Nanobody edits against an alphaproteobacterial methylated-DNA--[protein]-cysteine S-methyltransferase

A proline in a loop near the target's N terminus marked the site, with a tyrosine and a tryptophan of the binder lying against it. The target was methylated-DNA--[protein]-cysteine S-methyltransferase, a DNA repair protein from Alphaproteobacteria, and the binder was a 126-residue nanobody. All structures and effects on binding here were computed from a model's assessment of the interface, and none was measured.

Target sequence: MSQNNNNYAAGFDTPLGRMILLAEDTSTENKKATSMQLIGLGFAGIKMNDEAVIADLSRQLGCQNVLSNPEKLRPLATQILDQPHKVPVSLRGTNFQKKVWRRLMEIPTGTTTTYGKISDNLQSAPRAVGTAVGKNPISLLVPCHRVIGSTGHLHGYRWGLDIKKSLLAAEGAPVSVAL

Starting nanobody: EVQLVESGGGLVQPGGSLRLSCAASGRTFGINYMAWYRQAPGKGRELVAGITKNRETLYADSVKGRFTISRDNAKNTLYLQMNSLRPEDTAVYYCAAYEPRRRGGGGYGMNVRSYWGQGTLVTVSS

Folding the sequences together gives this model.
Amino acid sequence: MSQNNNNYAAGFDTPLGRMILLAEDTSTENKKATSMQLIGLGFAGIKMNDEAVIADLSRQLGCQNVLSNPEKLRPLATQILDQPHKVPVSLRGTNFQKKVWRRLMEIPTGTTTTYGKISDNLQSAPRAVGTAVGKNPISLLVPCHRVIGSTGHLHGYRWGLDIKKSLLAAEGAPVSVAL
Amino acid sequence: EVQLVESGGGLVQPGGSLRLSCAASGRTFGINYMAWYRQAPGKGRELVAGITKNRETLYADSVKGRFTISRDNAKNTLYLQMNSLRPEDTAVYYCAAYEPRRRGGGGYGMNVRSYWGQGTLVTVSS
Repeated sequence: MSQNNNNYAAGFDTPLGRMILLAEDTSTENKKATSMQLIGLGFAGIKMNDEAVIADLSRQLGCQNVLSNPEKLRPLATQILDQPHKVPVSLRGTNFQKKVWRRLMEIPTGTTTTYGKISDNLQSAPRAVGTAVGKNPISLLVPCHRVIGSTGHLHGYRWGLDIKKSLLAAEGAPVSVAL
Repeated sequence: EVQLVESGGGLVQPGGSLRLSCAASGRTFGINYMAWYRQAPGKGRELVAGITKNRETLYADSVKGRFTISRDNAKNTLYLQMNSLRPEDTAVYYCAAYEPRRRGGGGYGMNVRSYWGQGTLVTVSS
């Protein structure tokens, strides 16, 4: 007998763009209290629609039978915008990836750092750091958009460079640094 | 407490032009970045263009060369000049403005305050 998957996804129109959430309900018993944990966050737009973002995150995270449920996820979406430090998050990746992602969470809003500075801080290879940054499953809350190249090049963003530039500009970072 | 009011939408034929305006009022001193988003029927909102106080701009690939964003900082007004309009540009266009919170410490989350307008409808149809 197979176990039911407790994974839900939905897109939300927000001031930051079309935000796509992937969450796991860890309540395997019929309990009253919610146990939703955010496992993925991406942005949809012209490059990737909602379904493409959901599929991309689900593939990385090994999720099966992802169900669309905006009402179940709306409290998380609101919390991400209003009280991001209180969002229940499950970071899923290798130990090295999680070290990189936790370091990203220390980059202050309105600032940037470089792949080289992160790799020096972690005493790791710059290429390995760059790969881990690009695999960040929880955009925004793990602020990989704040990492740029040493010459100011953006190098990419999983959901599109225009979204990366817009997030940096919204945070008060100079957009010109991004090029 | 910033209020954004869009205007200038309407019906236009393919190849035509429209100019959208967004008037910002209230406590606008902290606003450093403004943007246009659009939402076509049945689709999610998507970024169109953005501009900083220093007039650094960005554009979605789909509108580069056709749309021009600008702002008048003295009037607190954002503009979008839309040329060579296509049926695919049909959408409600929203003005957005952003104020960084700059709470310090670790960078968990965005830490920005944002404001939206009510939208103005642009219909491109023959």

Numbering runs sequentially along each chain, without an antibody scheme, and residues are the binder's unless marked as the target's. At the start, Y98 and W116 met that proline, target P15. Y33, L47 and L58 lined the target helix running from D162 to E171, while M110 in CDR3 lay among target L16, L140 and L167. Each mutant was made from the running best, and its edits were carried forward only if it improved on that design.

Binding after Y33F was predicted to be much weaker. Y33 in CDR1 had rested against target S166, A169 and A170 and formed a hydrogen bond with the serine. With phenylalanine, the nanobody could not be placed reliably. Only the hydroxyl was removed, which suggested that this bond helped anchor the binder.

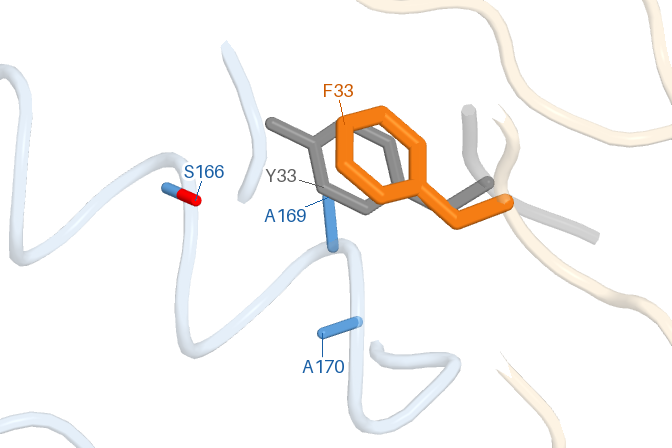
Y33F beside target S166, A169 and A170, with the old side chain gray, the new one orange and target residues blue. Dashes in these pictures mark polar contacts in a single prediction; the text follows the consensus of the predictions, so the two can differ.

Relative to the running best, P100A+R102Y was expected to bind far worse. In CDR3, P100 had leaned on target E171, which alanine only grazed, and position 102 had no lasting partner before or after. A new contact between V112 and target A170 did not compensate. Losing the proline seemed the likelier cause, though the pair did not isolate it.

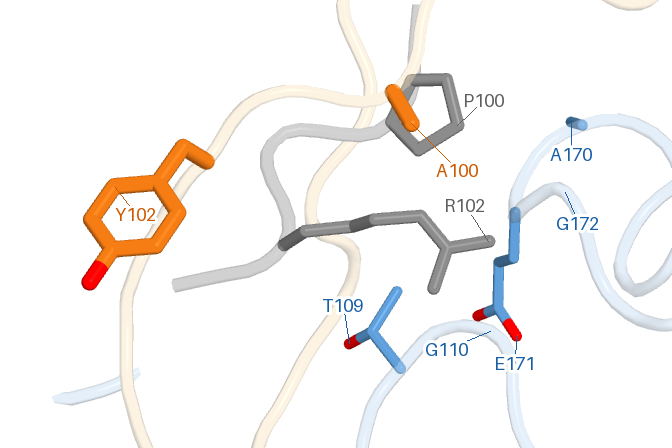
P100A+R102Y near target T109, G110, A170, E171 and G172.

The computed effect of S114I on binding was about neutral. This CDR3 serine had touched target P15. Isoleucine reached target L16 as well, and V112 picked up target A170, but the extra nonpolar contact brought no clear benefit. The serine stayed.

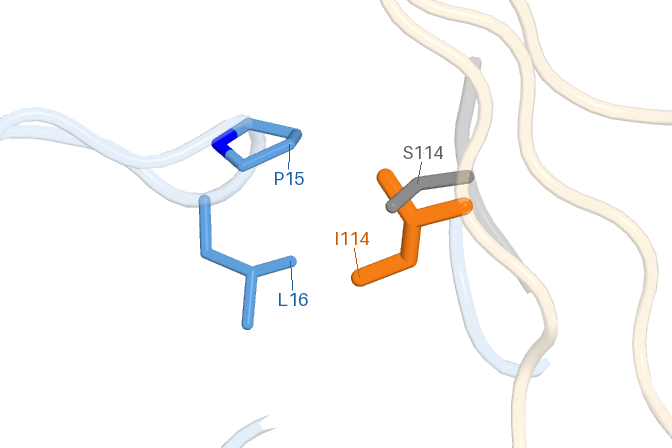
S114I beside target P15 and L16.

Predicted binding after Y59W+Y108W was about the same. Y59 in CDR2 had only brushed target D162, whereas Y108 in CDR3 had lain against target P84, H85 and M105. Neither tryptophan held a consistent contact, and the contacts did not explain why that cost so little.

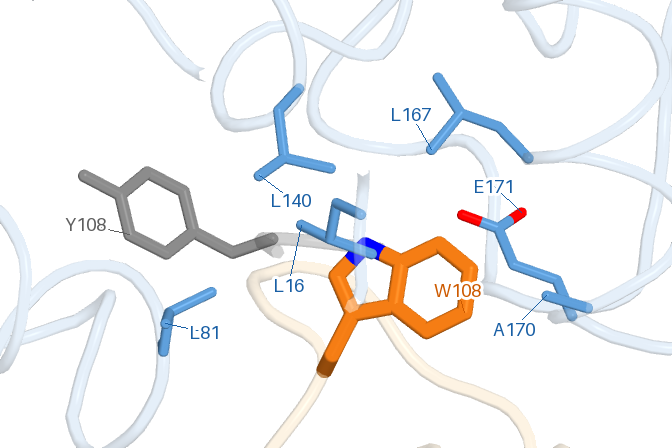
Y108W, with the old binder laid onto the new pose, near target L16, L81, L140, L167, A170 and E171.

Relative to the running best, G106S+N111K was predicted to bind better, and both CDR3 edits were kept. Position 106 went from skimming target M105 and E106 to skimming only the methionine, and lysine touched target T109 more lightly than asparagine had. Between them, new backbone hydrogen bonds joined Y108 to target M105 and G109 to target L141. The loop may have settled more snugly, but this mutant could not show which edit was responsible.

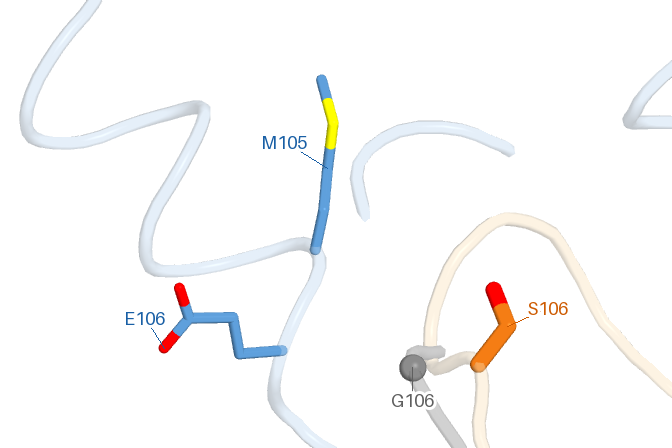
G106S beside target M105 and E106.

The modelled effect of E56R+P100N on binding was severely detrimental. E56 in CDR2 had been in slight contact with target V175, and P100 had rested on target E171. The mutant had no dependable placement, so the charge reversal and the loss of proline could not be told apart.

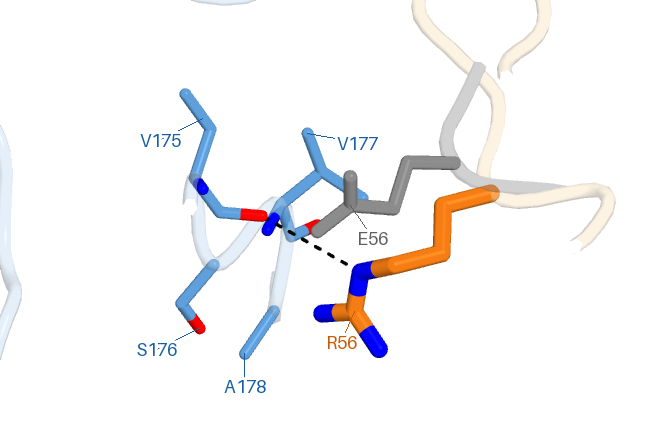
E56R near target V175, S176, V177 and A178.

Binding after P100L was computed to be much weaker. The proline's contact with target E171 gave way to an uncertain complex. Since leucine is also nonpolar, the position probably depended on proline's compact ring or on the restraint it puts on the CDR3 backbone.

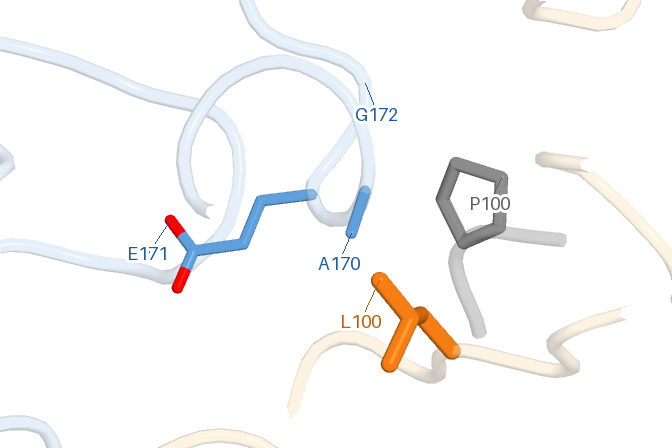
P100L beside target A170, E171 and G172.

Compared with the running best, L58E+Y98V was expected to bind worse. L58 in CDR2 had lain along target K165 and S166, while glutamate made just a hydrogen bond to the serine. In CDR3, valine retained the contacts of Y98 with target P15, L16 and A170 but lacked the hydroxyl that had bonded to the proline's backbone. Q39 also lost its hydrogen bond to target D13, and Y33 and P100 lost close packing with target S166 and E171 respectively, suggesting a wider loosening.

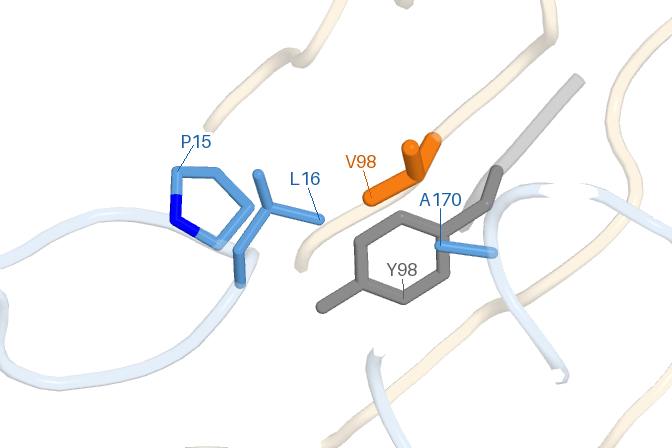
Y98V beside target P15, L16 and A170.

The predicted effect of V112F on binding was strongly detrimental. This CDR3 valine had fitted against target A170 and E171. Phenylalanine exchanged the glutamate contact for one with target L16, and M110 lost touch with target A170. The larger ring may have crowded the space next to the methionine.

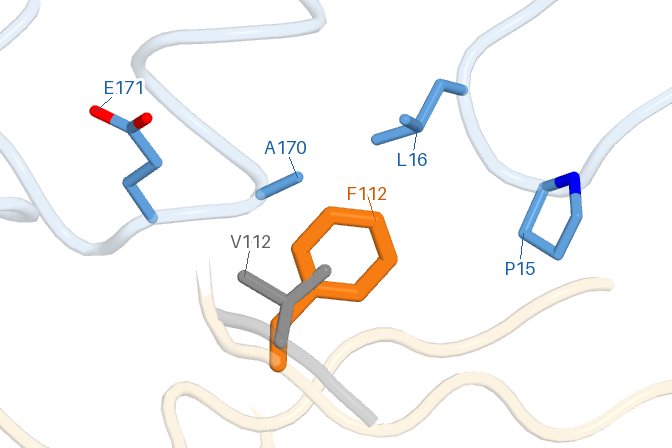
V112F among target P15, L16, A170 and E171.

Modelled binding after L58E alone was much weaker. Where leucine had covered target K165 and S166, glutamate left no convincing docked arrangement. A carboxylate probably suited this spot poorly because it replaced nonpolar surface close to the acidic target D162. The contacts did not show why the edit had fared less badly alongside Y98V.

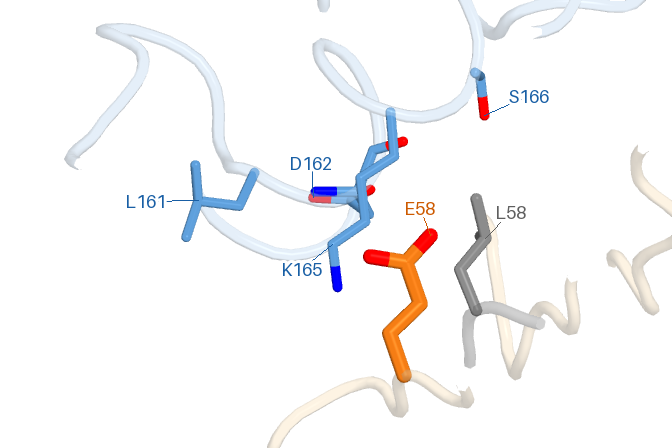
L58E near target L161, D162, K165 and S166.

Relative to the running best, L58I was predicted to bind better, and it was carried forward. Isoleucine kept target K165 and traded target S166 for D162, while framework W116 lost a contact with target T14. Even charged side chains have nonpolar stems, and a residue branching closer to its backbone may have fitted these better.

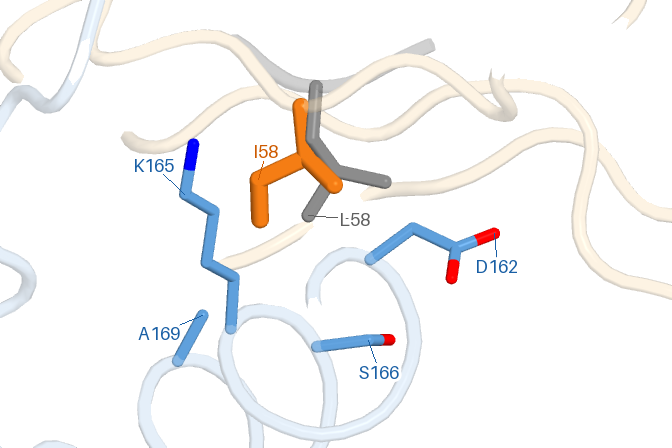
L58I beside target D162, K165, S166 and A169.

The computed effect of T57I on binding was favorable, making this mutant the running best. Neither threonine nor isoleucine at this CDR2 position kept regular contact with the target, so the contacts offered no explanation. An indirect influence on neighboring E56 and I58 was possible.

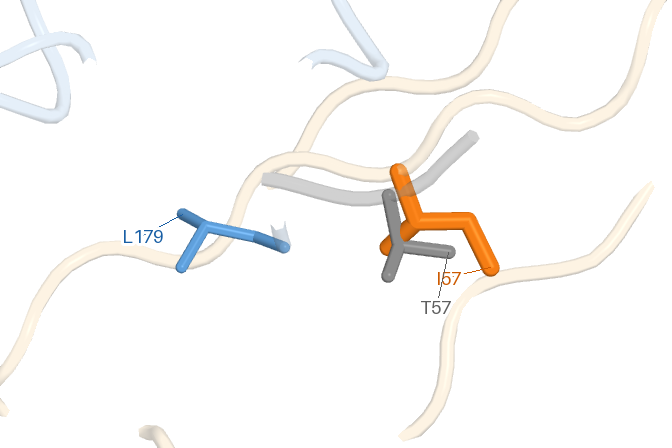
T57I shown with target L179.

Binding after P100L, tried again on the updated running best, was predicted to be much weaker. P100 by then touched both target E171 and G172, and leucine once more left the binder without a trustworthy position. The CDR2 gains had evidently not made the proline dispensable.

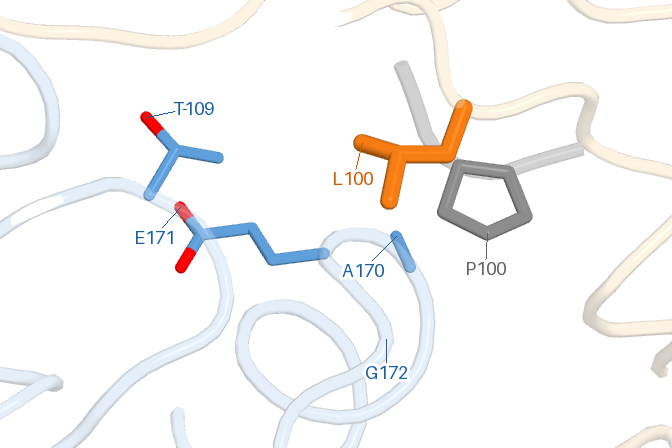
P100L near target T109, A170, E171 and G172.

Against the running best, the reversion K111N was expected to bind worse. In this background K111 donated a hydrogen bond to the backbone of target D82. Asparagine returned to target T109, and added framework contacts, Y37 with target G17 and E46 with target I46, did not make up the difference. This single edit supported a contribution from lysine itself, plausibly through its longer reach.

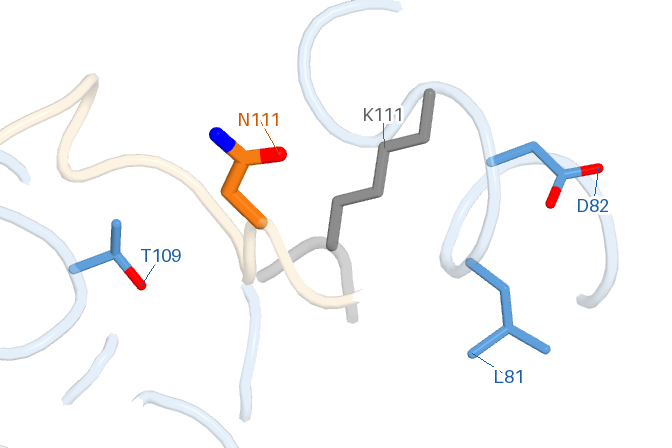
K111N near target L81, D82 and T109.

The modelled effect of N32L on binding was detrimental. N32 in CDR1 had made only glancing contact with target A169 and G172, and leucine made none that persisted. P100 also came away from target E171 and G172, so the asparagine may have helped hold CDR3 in place.

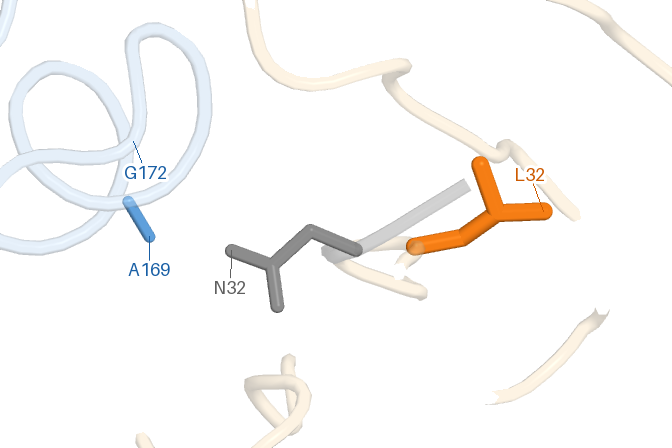
N32L beside target A169 and G172.

Predicted binding after Y33W+I58K was much weaker. Y33 had bonded to target S166 and covered target A169 and A170, while I58 had met target D162, K165 and V175. No reliable complex emerged. Either a bulkier ring without the hydroxyl or a positive charge beside target K165 could have been responsible.

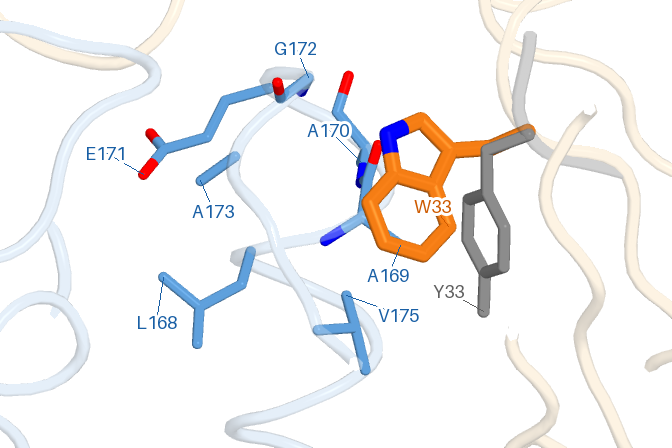
Y33W, with the mutant laid onto the earlier design's pose, near target L168 through A173 and V175.

Relative to the running best, I58D was predicted to bind far worse. Isoleucine had bridged target D162, K165 and V175, but with aspartate the binder found no well-defined position. As with glutamate, the likely problem was an acid replacing nonpolar contact next to target D162.

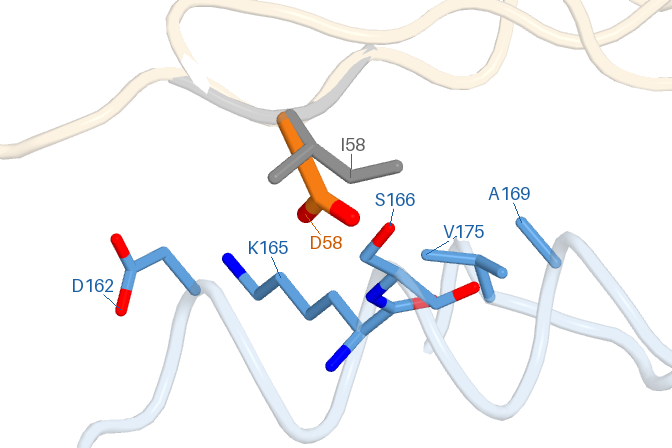
I58D, with the mutant laid onto the earlier design's pose, near target D162, K165, S166, A169 and V175.

The best design overall carried T57I+L58I+G106S+N111K. It was predicted to bind far better than the starting nanobody, and its interface was modelled with confidence.

Final nanobody: EVQLVESGGGLVQPGGSLRLSCAASGRTFGINYMAWYRQAPGKGRELVAGITKNREIIYADSVKGRFTISRDNAKNTLYLQMNSLRPEDTAVYYCAAYEPRRRGGSGYGMKVRSYWGQGTLVTVSS

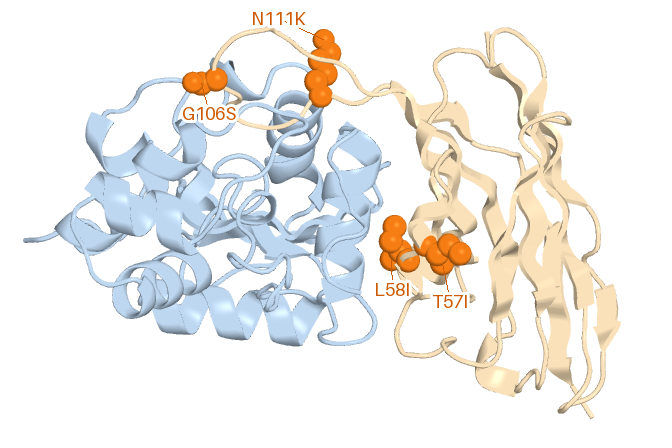
The whole final complex, with the target pale blue, the binder pale orange and the side chains that differ from the start as orange spheres.

Along the target helix, the predictions favored tyrosine at binder position 33, with its hydroxyl on target S166, and a branched nonpolar residue at 58, where isoleucine outperformed leucine. Near the helix end, at target A170 to G172, they favored compact side chains, proline at 100 and valine at 112. Lysine at 111, reaching the backbone of target D82, was preferred to asparagine. Isoleucine at 57 and asparagine at 32 were also favored despite little or no direct contact, while serine at 106 was never tested alone.

The rest of the modelled interface relied on Y98 and W116 at target P15, Q39 and R45 at target D13, M110 among the target's leucines, and CDR3 backbone bonds to target L141 and R146, although no single edit tested these. The predictions argued against removing the hydroxyl at 33, putting an acid at 58, replacing the proline at 100 or placing a large ring at 112. Added nonpolar bulk was not enough by itself, and the side chains they favored were those that appeared to fit the helix closely while preserving the hydrogen bonds around it.